The starting design is a 90-residue helical minibinder that rests its second, third and fourth helices against an antitoxin SocA-like Panacea domain-containing protein from Leptotrichia.

Target sequence: MEKSVEITNLKLQKVLYYIQRGFLINRNGNACFLDRIEAWKYGPVVPSVYNIFSASGASGIKLFSLLEDEFLDIVELDRRLLNEIIDNDLHTNVWNLVNRSHREGGAWEQIFNNPNTNIIPLNLISEDI

Starting binder: MSKDYKNMSLEELIKEFGGDYEEFKKAVRELYKENPELLEKVKEKYEKGAKFLERLGAEEFKKMARQLRIKVALIDKIVEEEEKEEKENQ

The two are predicted to dock like this:
Amino acid sequence: MEKSVEITNLKLQKVLYYIQRGFLINRNGNACFLDRIEAWKYGPVVPSVYNIFSASGASGIKLFSLLEDEFLDIVELDRRLLNEIIDNDLHTNVWNLVNRSHREGGAWEQIFNNPNTNIIPLNLISEDI
Amino acid sequence: MSKDYKNMSLEELIKEFGGDYEEFKKAVRELYKENPELLEKVKEKYEKGAKFLERLGAEEFKKMARQLRIKVALIDKIVEEEEKEEKENQ
């Protein structure tokens, strides 16, 4: 049985994905944050954020310190839009979000099956349903 | 912030810490001795993450934010102990 922190981190990653998507759609293609989003087994993940909540033993904090990614590089934050997205996504369980992100032909699936990259480009995110 | 973790005692912080304190302390001490500038960057990332999580507003994310802020306060206590030990060995 997974720990509650692991489930909460999984949900956070899906919420971040849909926050980014919402901003791209409703702010003329402008992203909320610049951190990259990758296609992982259980859906889109923002690795820079995911790694904060990884196991915190001796190896974990050292590896986290060496990550060169920008962390939560927020460039556009509209509180009203953010609250609207959060209200919609926070009322559903994480597995509904995972299933939604796995949609056939969606942004995640297109990249997850791509042998050359795991990074989900912003144009695919903005076109995702 | 409503809670001032930097003024809490080490014992109070350990009581609220959700992880293995001895494992965390070992990792912090190792990084401090190896490269304290990287440890400062870790603290900055924890603080930034906590602020973002607090804005999301759900209790589950606020709980995550509290753990990040506890980690920052613990790092400060551990570094204080290391600095004191270094002075005593001079």

Helix 3 makes much of the contact, with binder Val42, Tyr46, Phe52 and Leu53 lying along a hydrophobic surface. Helix 4 adds Phe61, Met64 and Leu68 around target Leu12 and Phe53, while helix 2 covers target Gly57, Ala58 and Ile61. All structures and binding outcomes here are computed predictions rather than measurements.

## Step 1: Positions 53 and 58

Changing Leu53 to Lys and Ala58 to Val gives a design far inferior by the score, with no reliable docked arrangement. Binder Leu53 originally sits against target Leu12 and Phe53, and Ala58 against target Leu90. Burying a charge at 53 is the likely problem, though the changes are not separated.

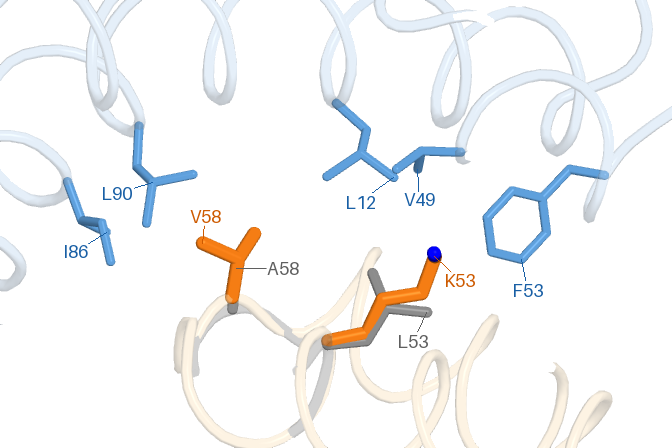
Leu53 to Lys and Ala58 to Val, overlaid on the earlier pose near target Leu12, Phe53 and Leu90, with old side chains gray, new ones orange and target residues blue. Each close-up shows one of several predicted models, with close polar atoms joined by dashes; the text counts only contacts that most of the models share.

## Step 2: Positions 42 and 52

Val42 to Met with Phe52 to Ile leaves predicted binding about the same, so the parent sequence stays. Methionine keeps target Ile61 and Phe64 but loses Ser65. Isoleucine no longer reaches target Leu16 and only grazes Leu72 and Ile74. The contacts do not explain why thinner packing costs so little.

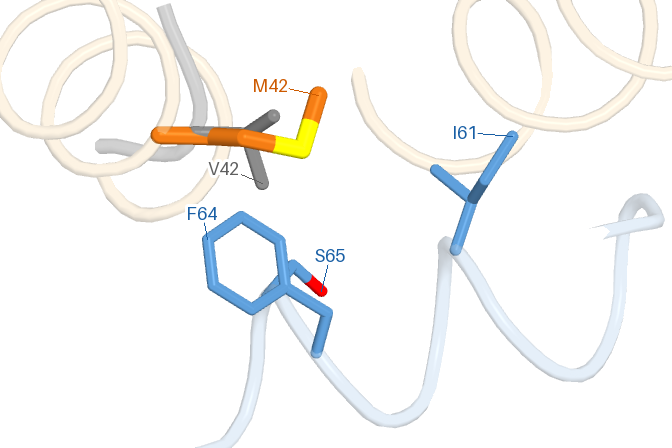
Val42 to Met beside target Ile61, Phe64 and Ser65.

## Step 3: Position 52

With Phe52 to Trp, the design is predicted to bind much more weakly. The larger ring keeps target Leu16 and Ile74, adds Phe33 and Phe71, and hydrogen bonds to the target Leu72 backbone. However, binder Lys48 loses its own bond to that backbone, and binder Lys45 and Tyr46 lose packing. Tryptophan may fit only at its neighbors' expense.

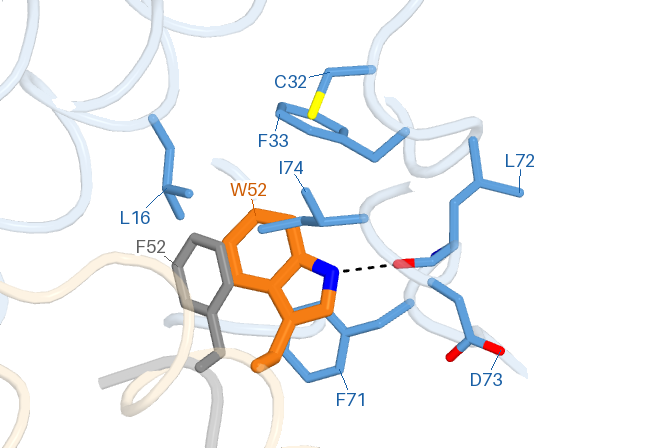
Phe52 to Trp among target Leu16, Phe33, Phe71, Leu72 and Ile74.

## Step 4: Position 61

Phe61 to His is far inferior by the score. Phenylalanine lies against target Thr8, Leu12 and Leu90, whereas the histidine variant cannot be placed with confidence. A polar ring probably suits this mostly hydrophobic site poorly.

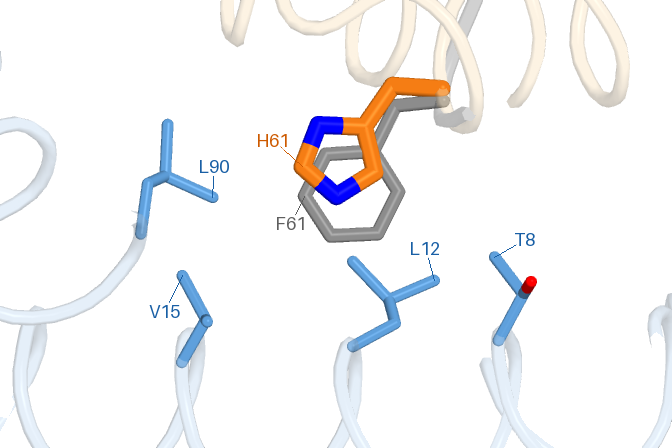
Phe61 to His, overlaid on the earlier pose near target Thr8, Leu12 and Leu90.

## Step 5: Position 56

After Leu56 to Ala, the design is predicted to bind far more weakly and has no dependable pose. The leucine only brushes target Leu12, Ile19, Ile86 and Leu90, so its contacts understate its importance. It may shield that hydrophobic cluster from water or support the end of its own helix.

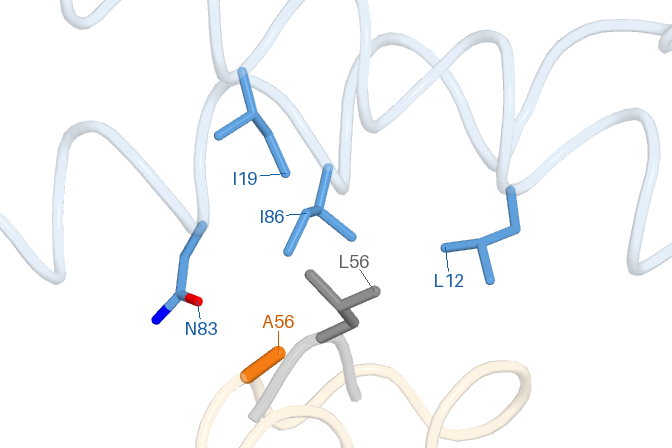
Leu56 to Ala near target Leu12, Ile19 and Ile86.

## Step 6: Positions 23 and 49

Glu23 to Ile plus Gly49 to Asn is inferior by the score. Binder position 23 loosens its contact with target Gly57. Where glycine skims target Phe71 and Leu72, asparagine meets target Ile52, and binder Lys48 and Phe52 both let go of target Leu72. The added side chain may crowd a close approach, but either change could be responsible.

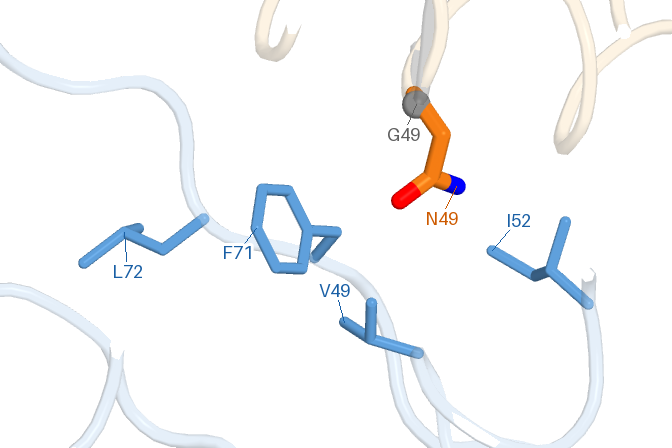
Gly49 to Asn near target Ile52, Phe71 and Leu72.

## Step 7: Positions 45 and 56

Combining Lys45 to Ala with Leu56 to Asn is far inferior by the score, and no convincing complex emerges. Alanine removes the chain that lay on target Phe64 and Phe71, while asparagine brings an amide to a hydrophobic spot. As step 5 shows, losing the leucine could be enough.

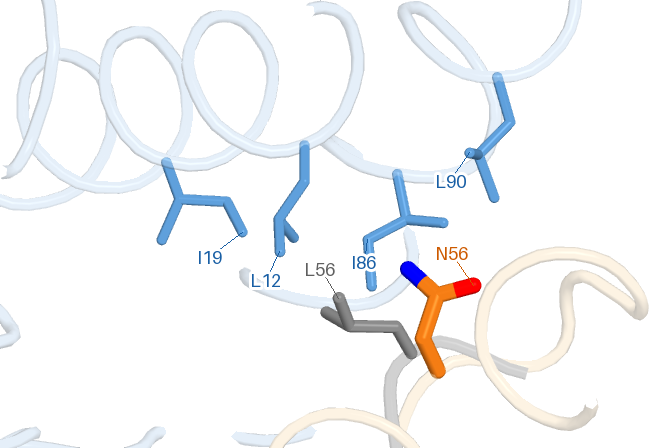
Leu56 to Asn, overlaid on the earlier pose near target Leu12, Ile19, Ile86 and Leu90.

## Step 8: Positions 58 and 68

With Ala58 to Tyr and Leu68 to His, the design is predicted to bind more tightly and becomes the parent sequence. From the binder loop between helices 3 and 4, alanine reaches only target Leu90. Tyrosine extends over target Asn83, Ile86, Asp87 and Leu90, hydrogen bonding to Asp87 and the Asn83 backbone. A ring with a polar tip suits this mixed surface.

Histidine keeps leucine's partners, target Ile52 and Phe53, and adds a hydrogen bond to the Ile52 backbone. This step alone cannot divide the credit.

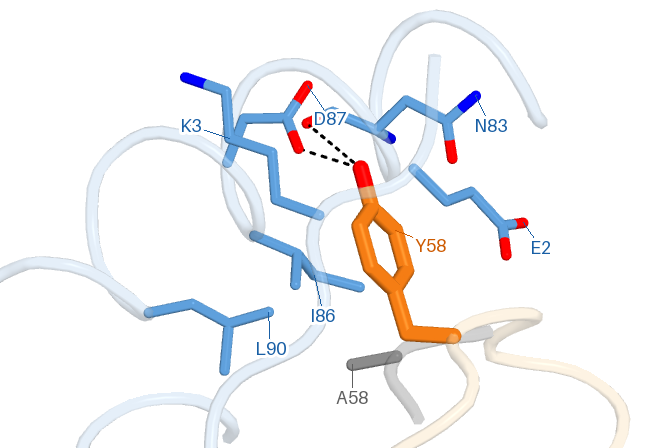
Ala58 to Tyr near target Asn83, Ile86, Asp87 and Leu90, with the old binder overlaid on the new pose.

## Step 9: Positions 49 and 64

Gly49 to Ala together with Met64 to Phe is far inferior to the new parent sequence by the score. Glycine lightly touches target Ile52 and Leu72, whereas alanine presses on target Phe53 and Phe71. Binder position 64 trades target Ile7 and Leu12 for Val5, Thr8 and Asn9. The binder shifts, and its Glu34 loses a salt bridge to target Lys62. Extra bulk at either site may displace it.

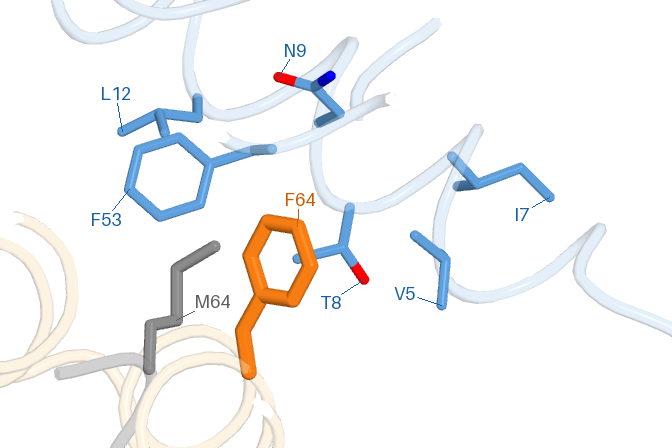
Met64 to Phe among target Val5, Ile7, Thr8, Asn9, Leu12 and Phe53.

## Step 10: Position 55

The Arg55 to Lys variant is predicted to bind much more weakly. Arginine forms a salt bridge with target Asp73 and hydrogen bonds to the target Ile74 backbone, while its own backbone bonds to target Arg79. Lysine merely grazes target Arg79 and Leu82. Since the charge is unchanged, the site probably depends on arginine's reach and its spread of hydrogen bond donors.

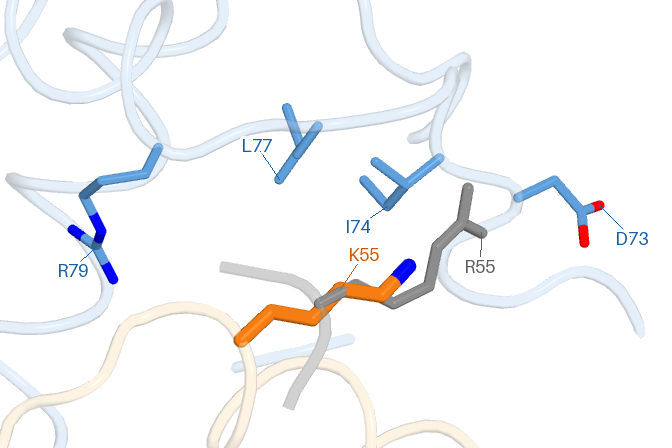
Arg55 to Lys beside target Asp73, Ile74 and Arg79.

## Step 11: Position 68

Reverting His68 to Leu is far superior by the score and is carried forward. Both residues sit on target Ile52 and Phe53, and leucine gives up the backbone hydrogen bond. That bond apparently does not repay the cost of taking histidine out of water and onto a hydrophobic patch. The parent sequence now differs from the start only by Ala58 to Tyr, which points to tyrosine as the useful half of step 8.

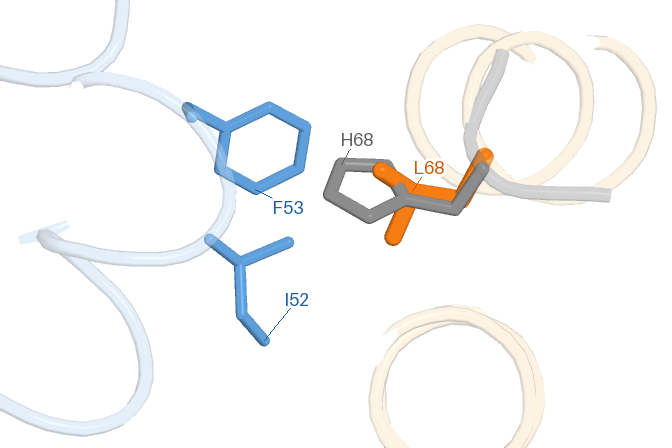
His68 to Leu against target Ile52 and Phe53.

## Step 12: Positions 42 and 61

Val42 to Ser and Phe61 to Leu yield a design predicted to bind more weakly. Valine covers target Ile61, Phe64 and Ser65, but the small, polar serine keeps just Phe64. Binder Phe61 nestles against target Ile7, Leu12 and Ile86, while leucine scarcely reaches Ile7 and Leu12. Both changes reduce hydrophobic packing, and either could contribute.

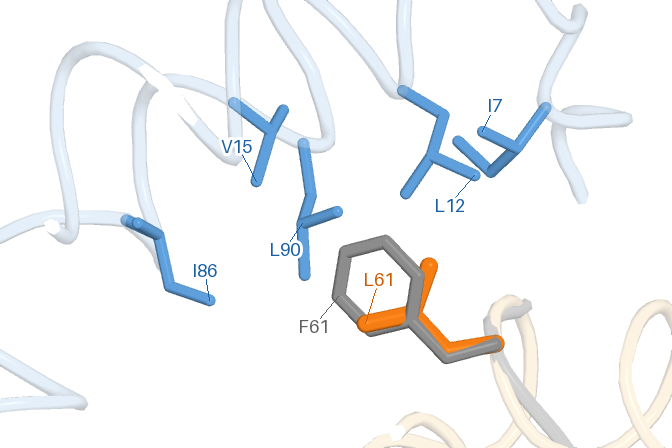
Phe61 to Leu near target Ile7, Leu12 and Ile86.

## Step 13: Positions 27 and 68

By the score, Ala27 to Leu with Leu68 to Ala is far inferior. The pose shifts, with binder Leu27 keeping target Ala58 but losing Gly57. Binder Ala68 loses target Ile52 and hardly meets Phe53. Crowding at one site and a gap at the other are both plausible causes.

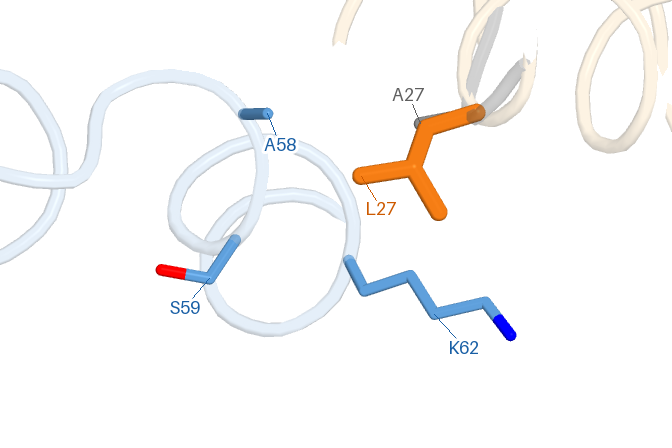
Ala27 to Leu near target Ala58, Ser59 and Lys62, with the old binder overlaid on the new pose.

## Step 14: Position 24

Phe24 to Ala is roughly level by the score and is not kept. The ring's contact with target Ile61 disappears, and alanine finds no steady partner, while binder Glu23 settles against target Gly57. This aromatic contact appears dispensable.

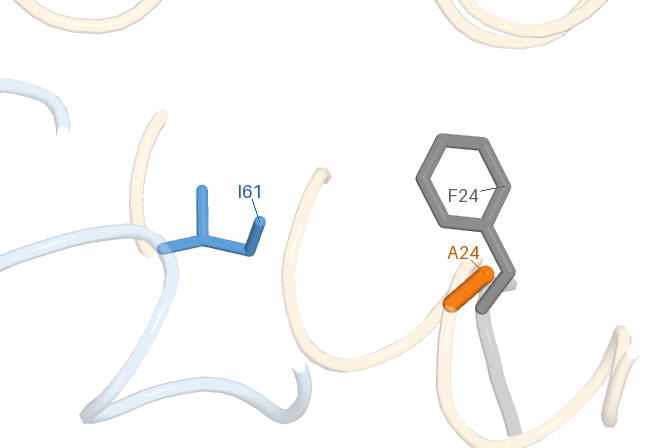
Phe24 to Ala beside target Ile61.

## Step 15: Positions 58 and 61

Predicted binding is essentially unchanged by Tyr58 to Ala plus Phe61 to Leu, and the parent sequence stands. The tyrosine's hydrogen bonds vanish, leaving alanine in faint contact with target Ile86 and Leu90. Leucine only skims phenylalanine's partners, target Ile7, Leu12 and Ile86.

The contacts do not explain this tolerance, and tyrosine's benefit may depend on what occupies binder position 61. The result also hints that serine was the costlier change in step 12.

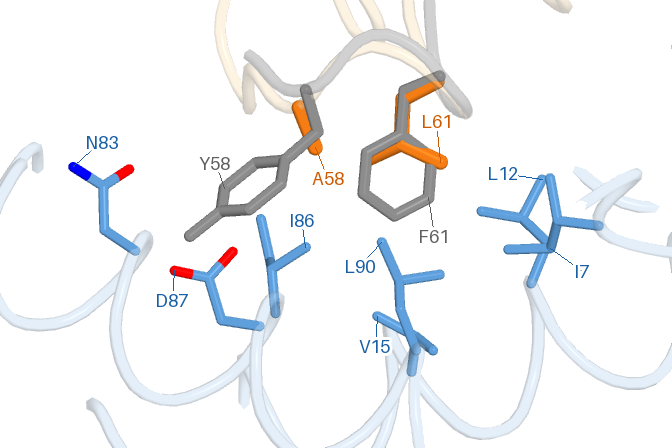
Tyr58 to Ala and Phe61 to Leu near target Ile7, Leu12, Ile86, Asp87 and Leu90.

## Step 16: Position 27

Ala27 to Ile is inferior by the score. Both side chains touch target Gly57 and Ala58, but with isoleucine, binder Phe24 loses target Ile61, and binder Glu60 loses target Ile7 and Leu90. A bulkier residue probably disturbs a snug fit, which also agrees with step 13.

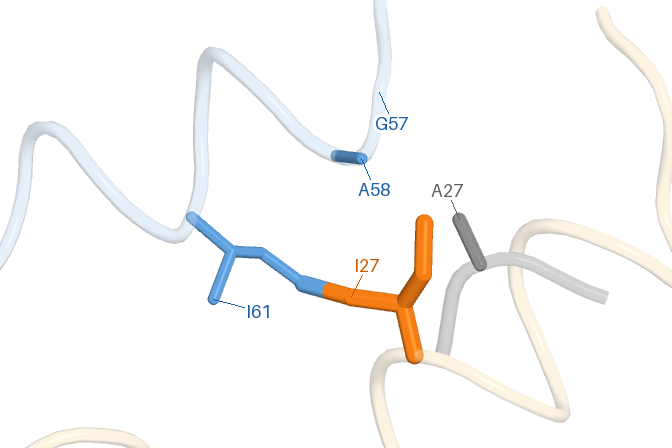
Ala27 to Ile against target Gly57, Ala58 and Ile61.

## What the predictions favor

The best design comes from step 11. It carries only Ala58 to Tyr, has a confidently modelled interface and is predicted to bind far more tightly than the start.

Final binder: MSKDYKNMSLEELIKEFGGDYEEFKKAVRELYKENPELLEKVKEKYEKGAKFLERLGYEEFKKMARQLRIKVALIDKIVEEEEKEEKENQ

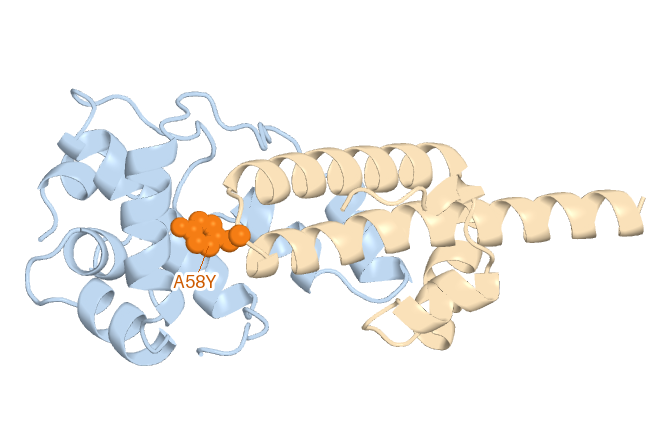
The final complex, with the target pale blue, the binder pale orange and the Ala58 to Tyr side chain as orange spheres.

The predictions favor a hydrophobic center, with binder Leu53, Leu56, Phe61 and Met64 around target Leu12, Phe53 and Ile86, and binder Leu68 on target Ile52 and Phe53. Binder Val42 and Phe52 extend that surface, though methionine and isoleucine are tolerated there as a pair. For polar contacts, they favor binder Arg55 at target Asp73 and Ile74 and, at least alongside Phe61, binder Tyr58 at target Asn83 and Asp87.

On the binder, they argue against histidine at 61 or 68, alanine at 56, lysine at 55, tryptophan at 52 and added bulk at 27. A charge at 53, serine at 42 and anything larger than glycine at 49 also look unfavorable, although that evidence comes only from paired changes.